# A nanobody against a Bacteroidales effector-binding domain

The target is a Bacteroidales transcriptional regulator of the effector-binding domain type, possibly just one domain of it: MAKVTDIMLLQQPEQMAIIVERCADMNSLGQHIGEGFMRIGTYLKEMNELPSDIPFVEYPAYEEMTTDKIQMVIGFYTANPLPDKGDMRSIIIPSRKVVVCLHKGSYDELANLYNEMAAWIKIKGYEPTGTSVEHYYTGPEVPEKEHVTRVVMPLK

The starting binder is a 121-residue nanobody: QVQLQESGGGLVQPGGSLRLSCAASGRTLSTFDVSWFRQAPGKEREFVAVARAIGGKTFYADSVQGRFTVSRDDAKNTVYLQMNSLKPEDTAVYYCAIWRGPPPAGGETYWGQGTQVTVSA

This is the structural model for those sequences.
Amino acid sequence: MAKVTDIMLLQQPEQMAIIVERCADMNSLGQHIGEGFMRIGTYLKEMNELPSDIPFVEYPAYEEMTTDKIQMVIGFYTANPLPDKGDMRSIIIPSRKVVVCLHKGSYDELANLYNEMAAWIKIKGYEPTGTSVEHYYTGPEVPEKEHVTRVVMPLK
Amino acid sequence: QVQLQESGGGLVQPGGSLRLSCAASGRTLSTFDVSWFRQAPGKEREFVAVARAIGGKTFYADSVQGRFTVSRDDAKNTVYLQMNSLKPEDTAVYYCAIWRGPPPAGGETYWGQGTQVTVSA
């Protein structure tokens, strides 16, 4: 079963993050994400900071993406604000109501979960923002079927 | 592994129509975004259309909007590109490609071999 949890409604607390924004196409998407994680990881190490949660990629308008225009926010959560550096920015993510589900399986199966979560939101009468956030518990060293991803969809 | 095979290309007069097919083996297409790209001689490969797995939406390059339609038949594991009102500038090798969402190390893209479309004046 690809879902590890039920689809849940939660109040996500305020969080701090260090992020970089990118616009990519499908051929460059993975390069941008990898570079983003590496750059932020290096910056955190330079500042003697550890991330306070697993790495994430936010898609601000996931239903409106095309394979040649993929807007992304690449980030790590932090316990403390950090100085901005170049295009890396320290931000505060406000407390917000979210719909969450954990997925075990290959990334190419995530579309099924996305569609299920969107249907759940509609049936429950909530209003989504159009944003999704993927949190990666596992890296590329893990077999495809063993990936664990937390998908978060903020509500208005 | 996934193998993609395009078909349906050929020679057509301006204003004519063609339907391209992209058949997949090795994996089901239902959870992938499936895209069409094209490459004219001496030019870079450019985006044409995409059939999204999420939400079922389709998107098109401005140059083909209103003339081309992408669709998918998940039961046949096939994606189609219906090309109407063809123009000489649509002449290119057309490729289908699939993309599976972003892992931390990057997504994988799989490409077909291409099918030639020629629109002769």

Numbering is sequential along each chain, with no antibody scheme applied. On the target, the site includes a helical stretch carrying Met26, Leu29 and Ile33, and another running from Tyr107 through Asp108 to Tyr114, Asn115 and Ala118. Strand residues such as Tyr136 also contribute, as do the loop from Tyr62 to Asp68 and the loop carrying Pro140.

Every structure and binding effect described here is a computed prediction, not a measurement. The baseline is the best design so far, and each variant is built on it and compared with it. The starting nanobody, our first baseline, has no reliably modelled position on the target.

## The CDR2 and CDR3 loops

The variant with Arg52 to Met in CDR2 and Ala105 to Ile in CDR3 underperforms the baseline in predicted binding. Both substitutions add hydrophobic character, and one removes a charge. Neither design docks convincingly, so there are no contacts to explain the decline.

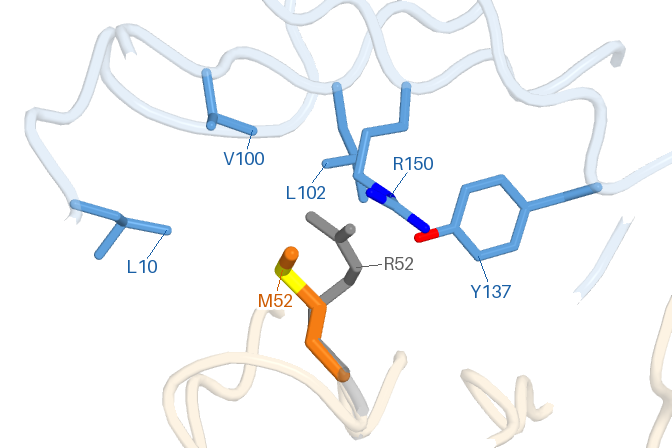
Arg52 to Met near target Leu102, Tyr137 and Arg150, with the old binder laid onto the new pose, the old side chain gray, the new one orange and target residues blue. Here and below, any dashes link polar atoms that lie close in one sampled model; only those that persist from model to model count as bonds in the text.

Introducing Ile54 to Leu in CDR2 and Pro102 to Val in CDR3 decreases predicted affinity. One moves a side-chain branch and the other frees a constrained backbone, but the complex remains too uncertain to say which matters.

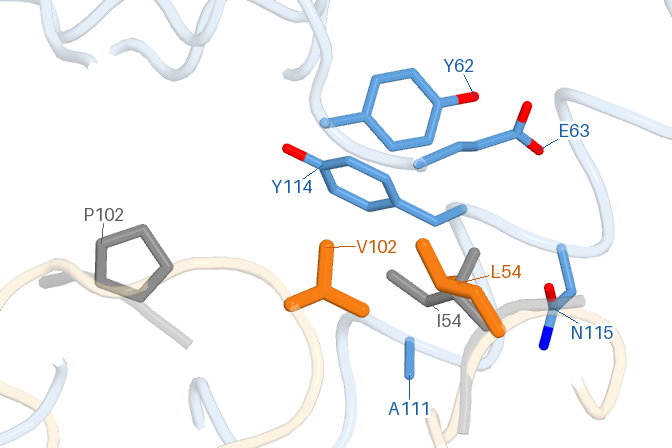
Ile54 to Leu and Pro102 to Val, with the old binder laid onto the new pose and target Tyr62, Glu63, Tyr114 and Asn115 drawn.

Changing Arg52 to Pro on its own impairs computed binding. Proline removes the charge and the backbone's hydrogen-bond donor, although without a trustworthy pose we cannot blame either. The starting sequence remains the baseline.

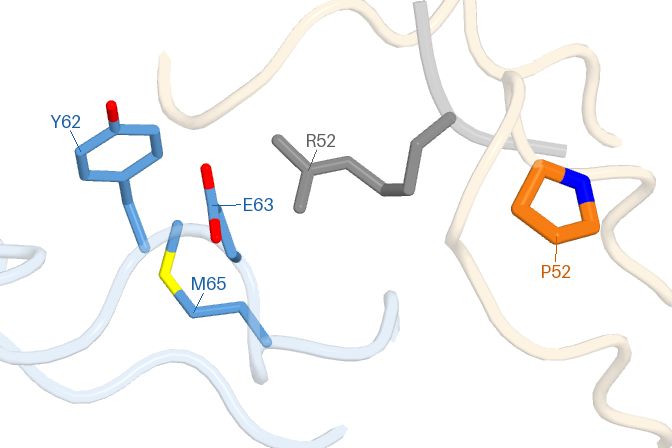
Arg52 to Pro, with target Tyr62, Glu63 and Met65.

## Around target Asp108

The variant with Phe32 to Leu in CDR1 and Arg100 to Lys in CDR3 outperforms the baseline in predicted binding. A defined complex now emerges, in which binder Leu32 rests against target Asp108 and binder Lys100 forms a salt bridge with target Glu144. The smaller side chains may fit this acidic edge more easily, though their contributions cannot be separated. This becomes the baseline.

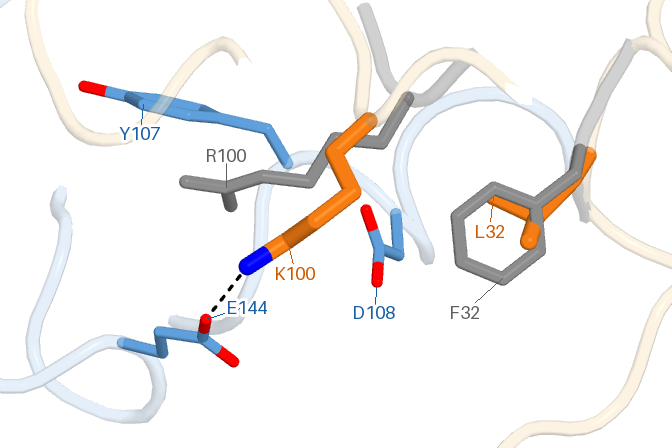
Phe32 to Leu and Arg100 to Lys, with target Tyr107, Asp108 and Glu144.

Introducing Leu32 to Arg lowers predicted affinity. You might expect arginine to pair with target Asp108, but the leucine contact is given up and the pose becomes uncertain. I infer that fit matters more here than complementary charge, and Leu32 stays.

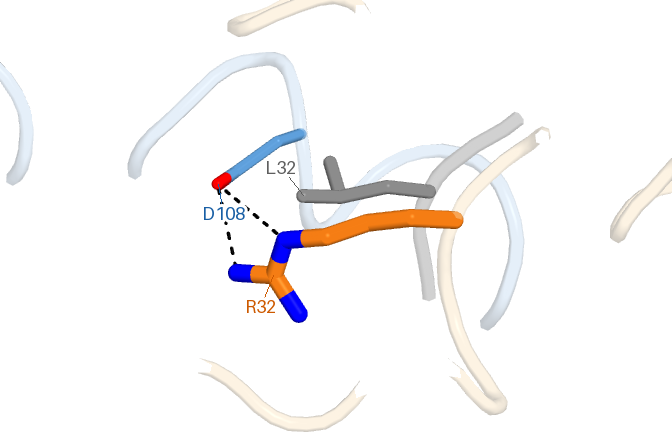
Leu32 to Arg, with target Asp108.

## CDR3 near target Tyr107 and Tyr136

Changing Pro104 to Ile and Ala105 to Thr has essentially no net effect on computed binding. Binder Ile104 keeps the proline's contact with target Tyr136 and also reaches target Phe37 and Gly139. Binder Thr105 lies on target Pro140 as the alanine did, while binder Pro103 picks up target Tyr136. The extra packing may just offset the lost rigidity of a proline, and the baseline is unchanged.

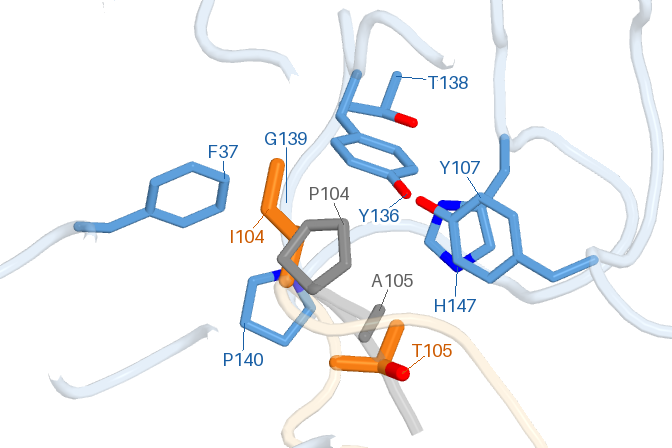
Pro104 to Ile and Ala105 to Thr, with target Phe37, Tyr136, Gly139 and Pro140.

The Pro103 to Val variant roughly matches the baseline in predicted binding. The proline touches target Ile33, whereas the valine meets target Tyr107, and binder Arg27 stops packing against target Asp108. This looks like one small hydrophobic contact traded for another, and it is not carried forward.

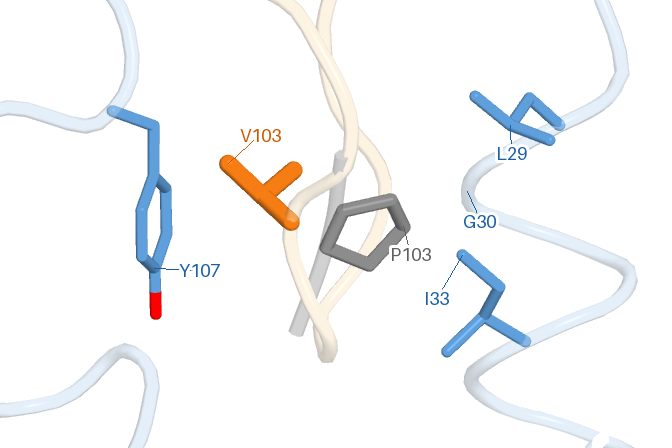
Pro103 to Val, with target Leu29, Gly30, Ile33 and Tyr107.

## The surfaces around target Tyr114 and Met26

Introducing Ile54 to Phe and Lys100 to Ser greatly increases predicted affinity. Binder Ile54 lies against target Tyr62, Ala111 and Tyr114. The phenylalanine keeps both tyrosines and exchanges Ala111 for Glu63 and Ala118, plausibly because a broad ring better spans the space between loop and helix. Binder Ser100 replaces the salt bridge to target Glu144 with a hydrogen bond to target Asp108.

Elsewhere, binder Lys57 gains a hydrogen bond to the backbone of target Glu63, and binder Ala97 and Pro102 reach target Met26 and Pro140, respectively. Binder Arg27 loses its packing against target Asp108. The gain belongs to the pair of substitutions, and both enter the baseline.

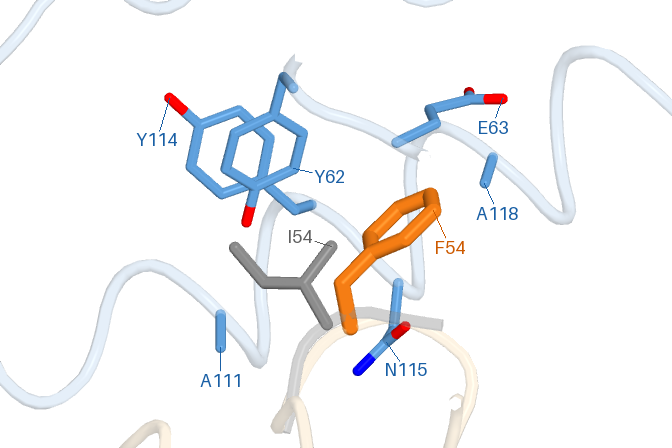
Ile54 to Phe, with target Tyr62, Glu63, Ala111, Tyr114 and Ala118.

Changing Phe54 to Ile and Pro103 to Trp severely impairs computed binding. Binder residue 54 returns to its earlier contacts, and binder Lys57 loses its hydrogen bond to target Glu63. The tryptophan retains the proline's contacts with target Tyr107 and Tyr136 and adds Ile33. Losing the ring at 54 is a plausible cause, but the bulky tryptophan could also be costly.

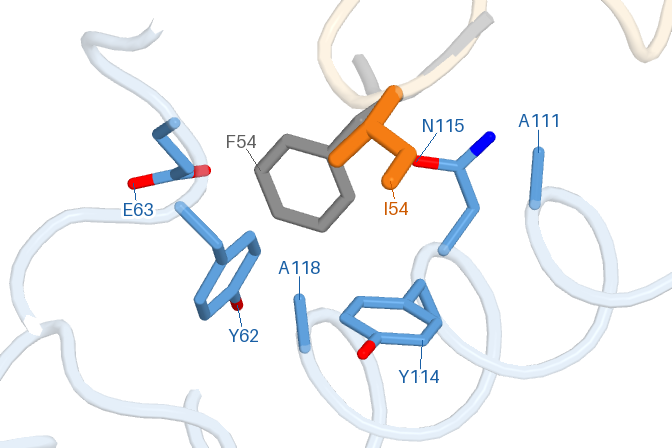
Phe54 to Ile, with target Tyr62, Glu63, Ala111, Tyr114 and Ala118.

The Trp99 to Leu variant, in CDR3, falls far below the baseline in predicted binding. The tryptophan covers target Met26 and Leu29, and with leucine the nanobody no longer has a dependable placement. This hydrophobic patch seems to need the indole's large, flat surface.

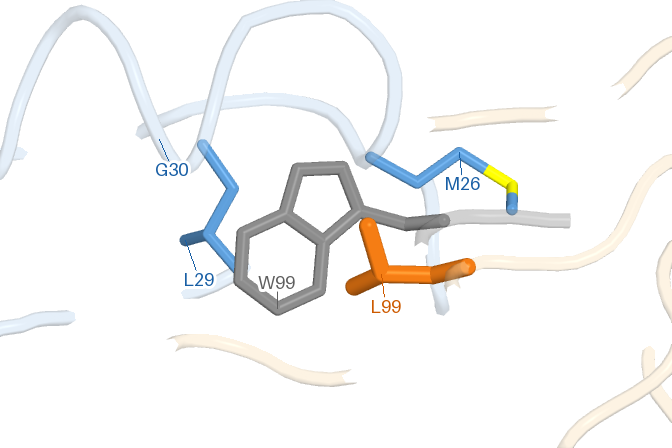
Trp99 to Leu, with target Met26, Leu29 and Gly30.

Introducing Phe54 to Leu sharply decreases predicted affinity. The ring's packing against target Tyr62, Glu63, Tyr114 and Ala118 gives way to an unresolved pose. This single substitution isolates position 54 and suggests that hydrophobicity alone is insufficient beside the two tyrosines. Phe54 and Trp99 both stay.

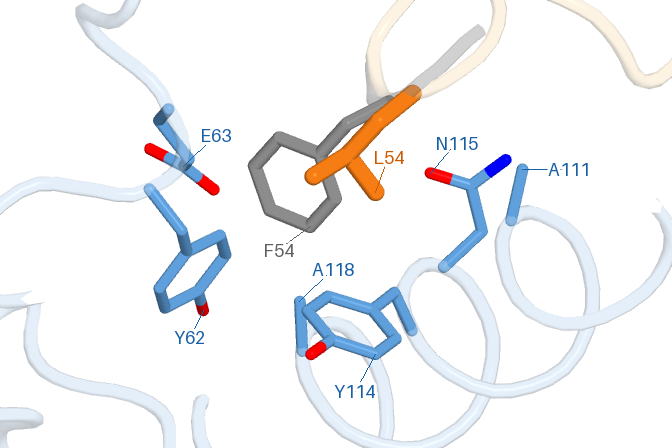
Phe54 to Leu, with target Tyr62, Glu63, Tyr114 and Ala118.

## Across the three loops

Changing Leu32 to Ile in CDR1 strongly impairs computed binding. Both isomers sit against target Asp108, so the contacts do not explain the loss. Branching closer to the backbone may disturb the loop, but that is conjecture.

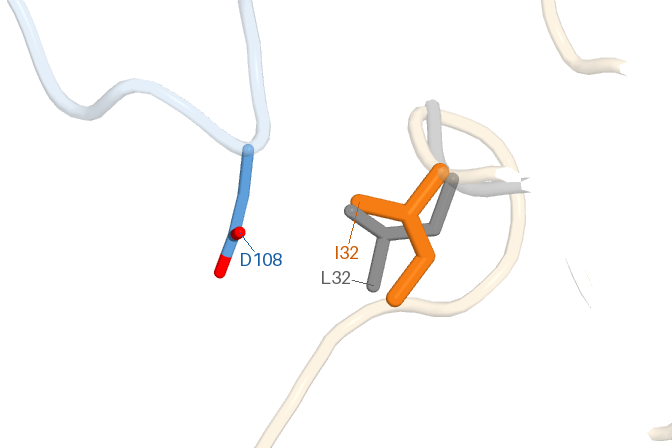
Leu32 to Ile, with target Asp108.

The variant with Phe59 to Lys in CDR2 and Pro104 to Leu in CDR3 is predicted to bind far more weakly than the baseline. Binder Phe59 lies across target Glu64 and Thr66, and binder Pro104 against target Tyr107 and Tyr136. The variant cannot be placed with confidence, even with a lysine offered to an acidic loop. Since isoleucine at 104 was tolerated in an earlier background, I suspect the lost ring at 59, though neither substitution is isolated.

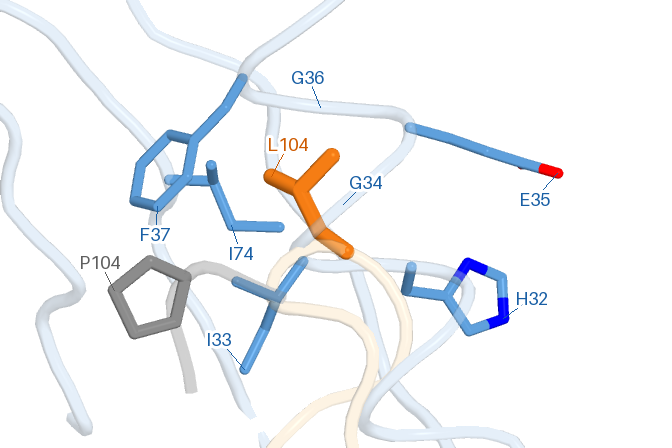
Pro104 to Leu, with the variant laid onto the earlier design's pose and target Ile33, Gly34, Phe37 and Ile74 drawn.

Introducing Ala97 to Tyr and Pro104 to Arg, both in CDR3, greatly reduces predicted affinity. Binder Ala97 sits against target Met26 and binder Pro104 against the Tyr107 and Tyr136 rings, whereas the variant has no credible pose. Tyrosine may crowd the first spot, or arginine may bury a charge in the second. Neither is kept.

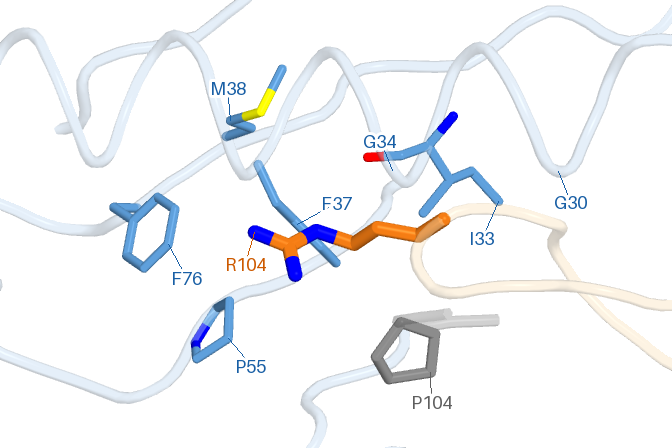
Pro104 to Arg, with the variant laid onto the earlier design's pose and target Ile33, Phe37, Met38 and Phe76 drawn.

Changing Thr31 to Lys in CDR1 and Ala53 to Tyr in CDR2 badly impairs computed binding. Binder Thr31 hydrogen-bonds to the backbone of target Asp108, and the backbone of binder Ala53 to target Asn115. Both bonds disappear. Instead, both new side chains lean on target Asn112, with the tyrosine also hydrogen-bonding to it and touching Ala111.

Binder Phe54 gains target Asn115, and binder Trp99 gains target Met65 and Thr67. However, the links from binder Arg27, Leu32 and Lys57 to target Glu144, Asp108 and Glu63, respectively, are lost. The larger residues appear to push the nanobody out of register.

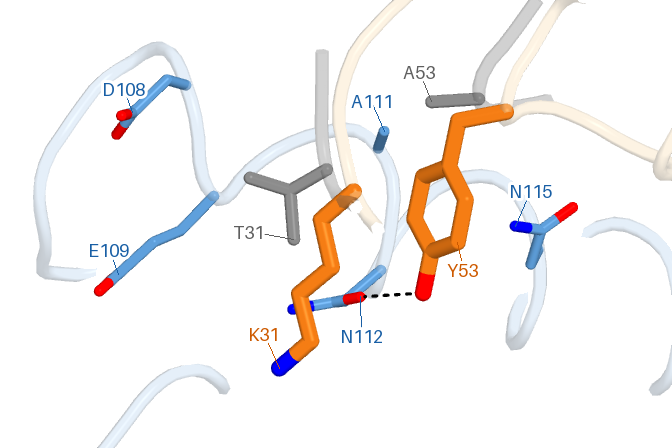
Thr31 to Lys and Ala53 to Tyr, with target Asp108, Ala111, Asn112 and Asn115.

The variant with Arg27 to His in CDR1 and Pro103 to Val in CDR3 greatly underperforms the baseline in predicted binding. Binder Arg27 forms salt bridges with target Asp108 and Glu144, and binder Pro103 rests on target Tyr107 and Tyr136. After the substitutions, the docking is unreliable. Valine alone was neutral earlier, which points toward the shorter, mostly uncharged histidine, although the background has since changed. The baseline stands.

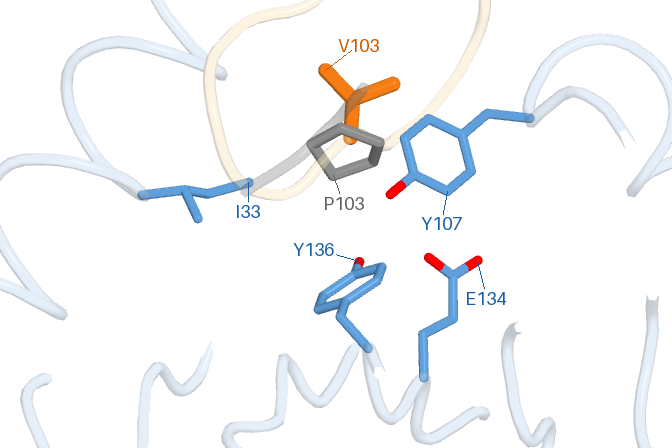
Pro103 to Val, with target Ile33, Tyr107, Glu134 and Tyr136.

## Target Asn115 and the Pro140 loop

Introducing Gly55 to Leu in CDR2 increases predicted affinity. The binder's backbone hydrogen bond to target Asn115 survives, and the new side chain settles against target Asn115 and Ala118. Leucine apparently covers helix surface that glycine leaves bare, without disturbing the existing bond. This becomes the baseline.

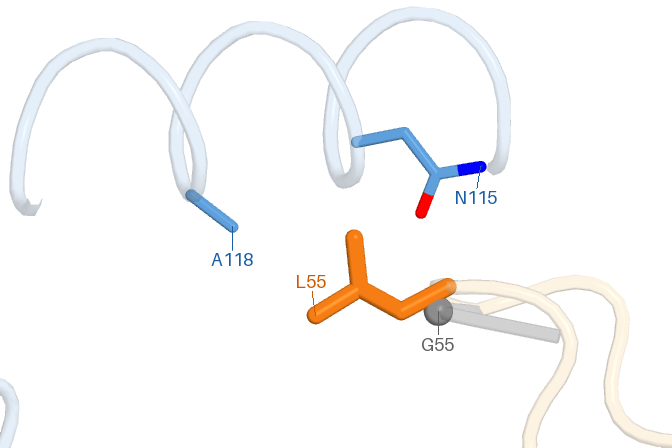
Gly55 to Leu, with target Asn115 and Ala118.

Changing Ser100 to His and Ala105 to Phe leaves computed binding about the same. Binder His100 keeps the hydrogen bond to target Asp108, packs against it and adds a bond to target Glu144. Binder Phe105 extends from target Pro140 onto Thr138 and Gly139, and binder Pro104 reaches target Phe37. Meanwhile, binder Thr109 gives up its packing and hydrogen bond with target Met26 for a bond to target Asn27. Gains and losses may cancel, and the baseline is retained.

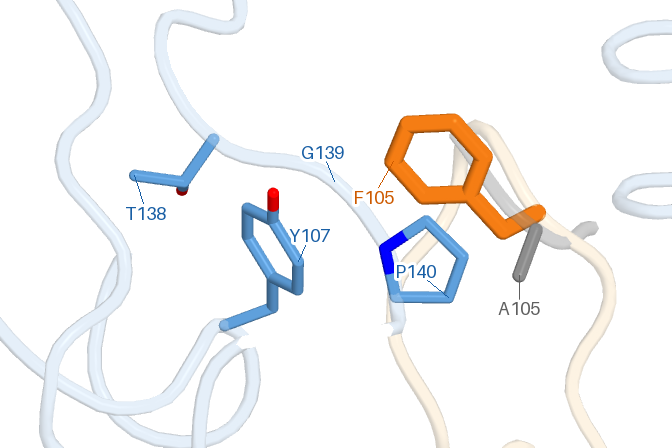
Ala105 to Phe, with target Tyr107, Thr138, Gly139 and Pro140.

## What the target wants

The best design carries Phe32 to Leu, Ile54 to Phe, Gly55 to Leu and Arg100 to Ser. It has a confidently modelled interface and is predicted to bind far better than the starting nanobody: QVQLQESGGGLVQPGGSLRLSCAASGRTLSTLDVSWFRQAPGKEREFVAVARAFLGKTFYADSVQGRFTVSRDDAKNTVYLQMNSLKPEDTAVYYCAIWSGPPPAGGETYWGQGTQVTVSA

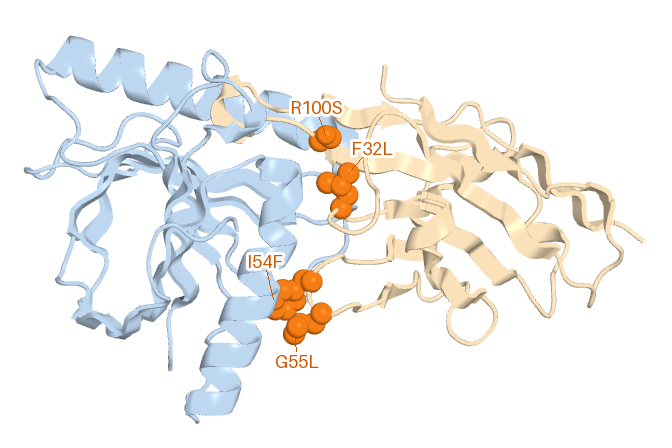
The final complex, with the target pale blue, the binder pale orange and the side chains that differ from the start as orange spheres.

The predictions favor two aromatic anchors on the binder: Phe54 against target Tyr62 and Tyr114, and Trp99 on the helix carrying target Leu29 and Ile33. Leucine is a poor replacement for either, but it suits binder position 55, where it adds packing on target Asn115 and Ala118.

Around target Asp108, they favor leucine specifically at binder position 32, with Arg27 supplying a salt bridge and Thr31 and Ser100 supplying hydrogen bonds. Along the target's loop from Tyr62 to Asp68, the model uses binder Arg52 and Lys57 for hydrogen bonds to the backbone and Phe59 for packing. The binder's prolines at 102 to 104 lie on target Tyr107, Tyr136 and Pro140, where some hydrophobic replacements are tolerated without predicted gain.

The predictions argue against shrinking the aromatic anchors, or adding a positive charge simply because an acidic residue is nearby. On the weaker evidence of paired substitutions, they also discourage bulk at binder positions 31, 53 and 97. Added contacts are most promising where they leave the existing packing and hydrogen bonds in place.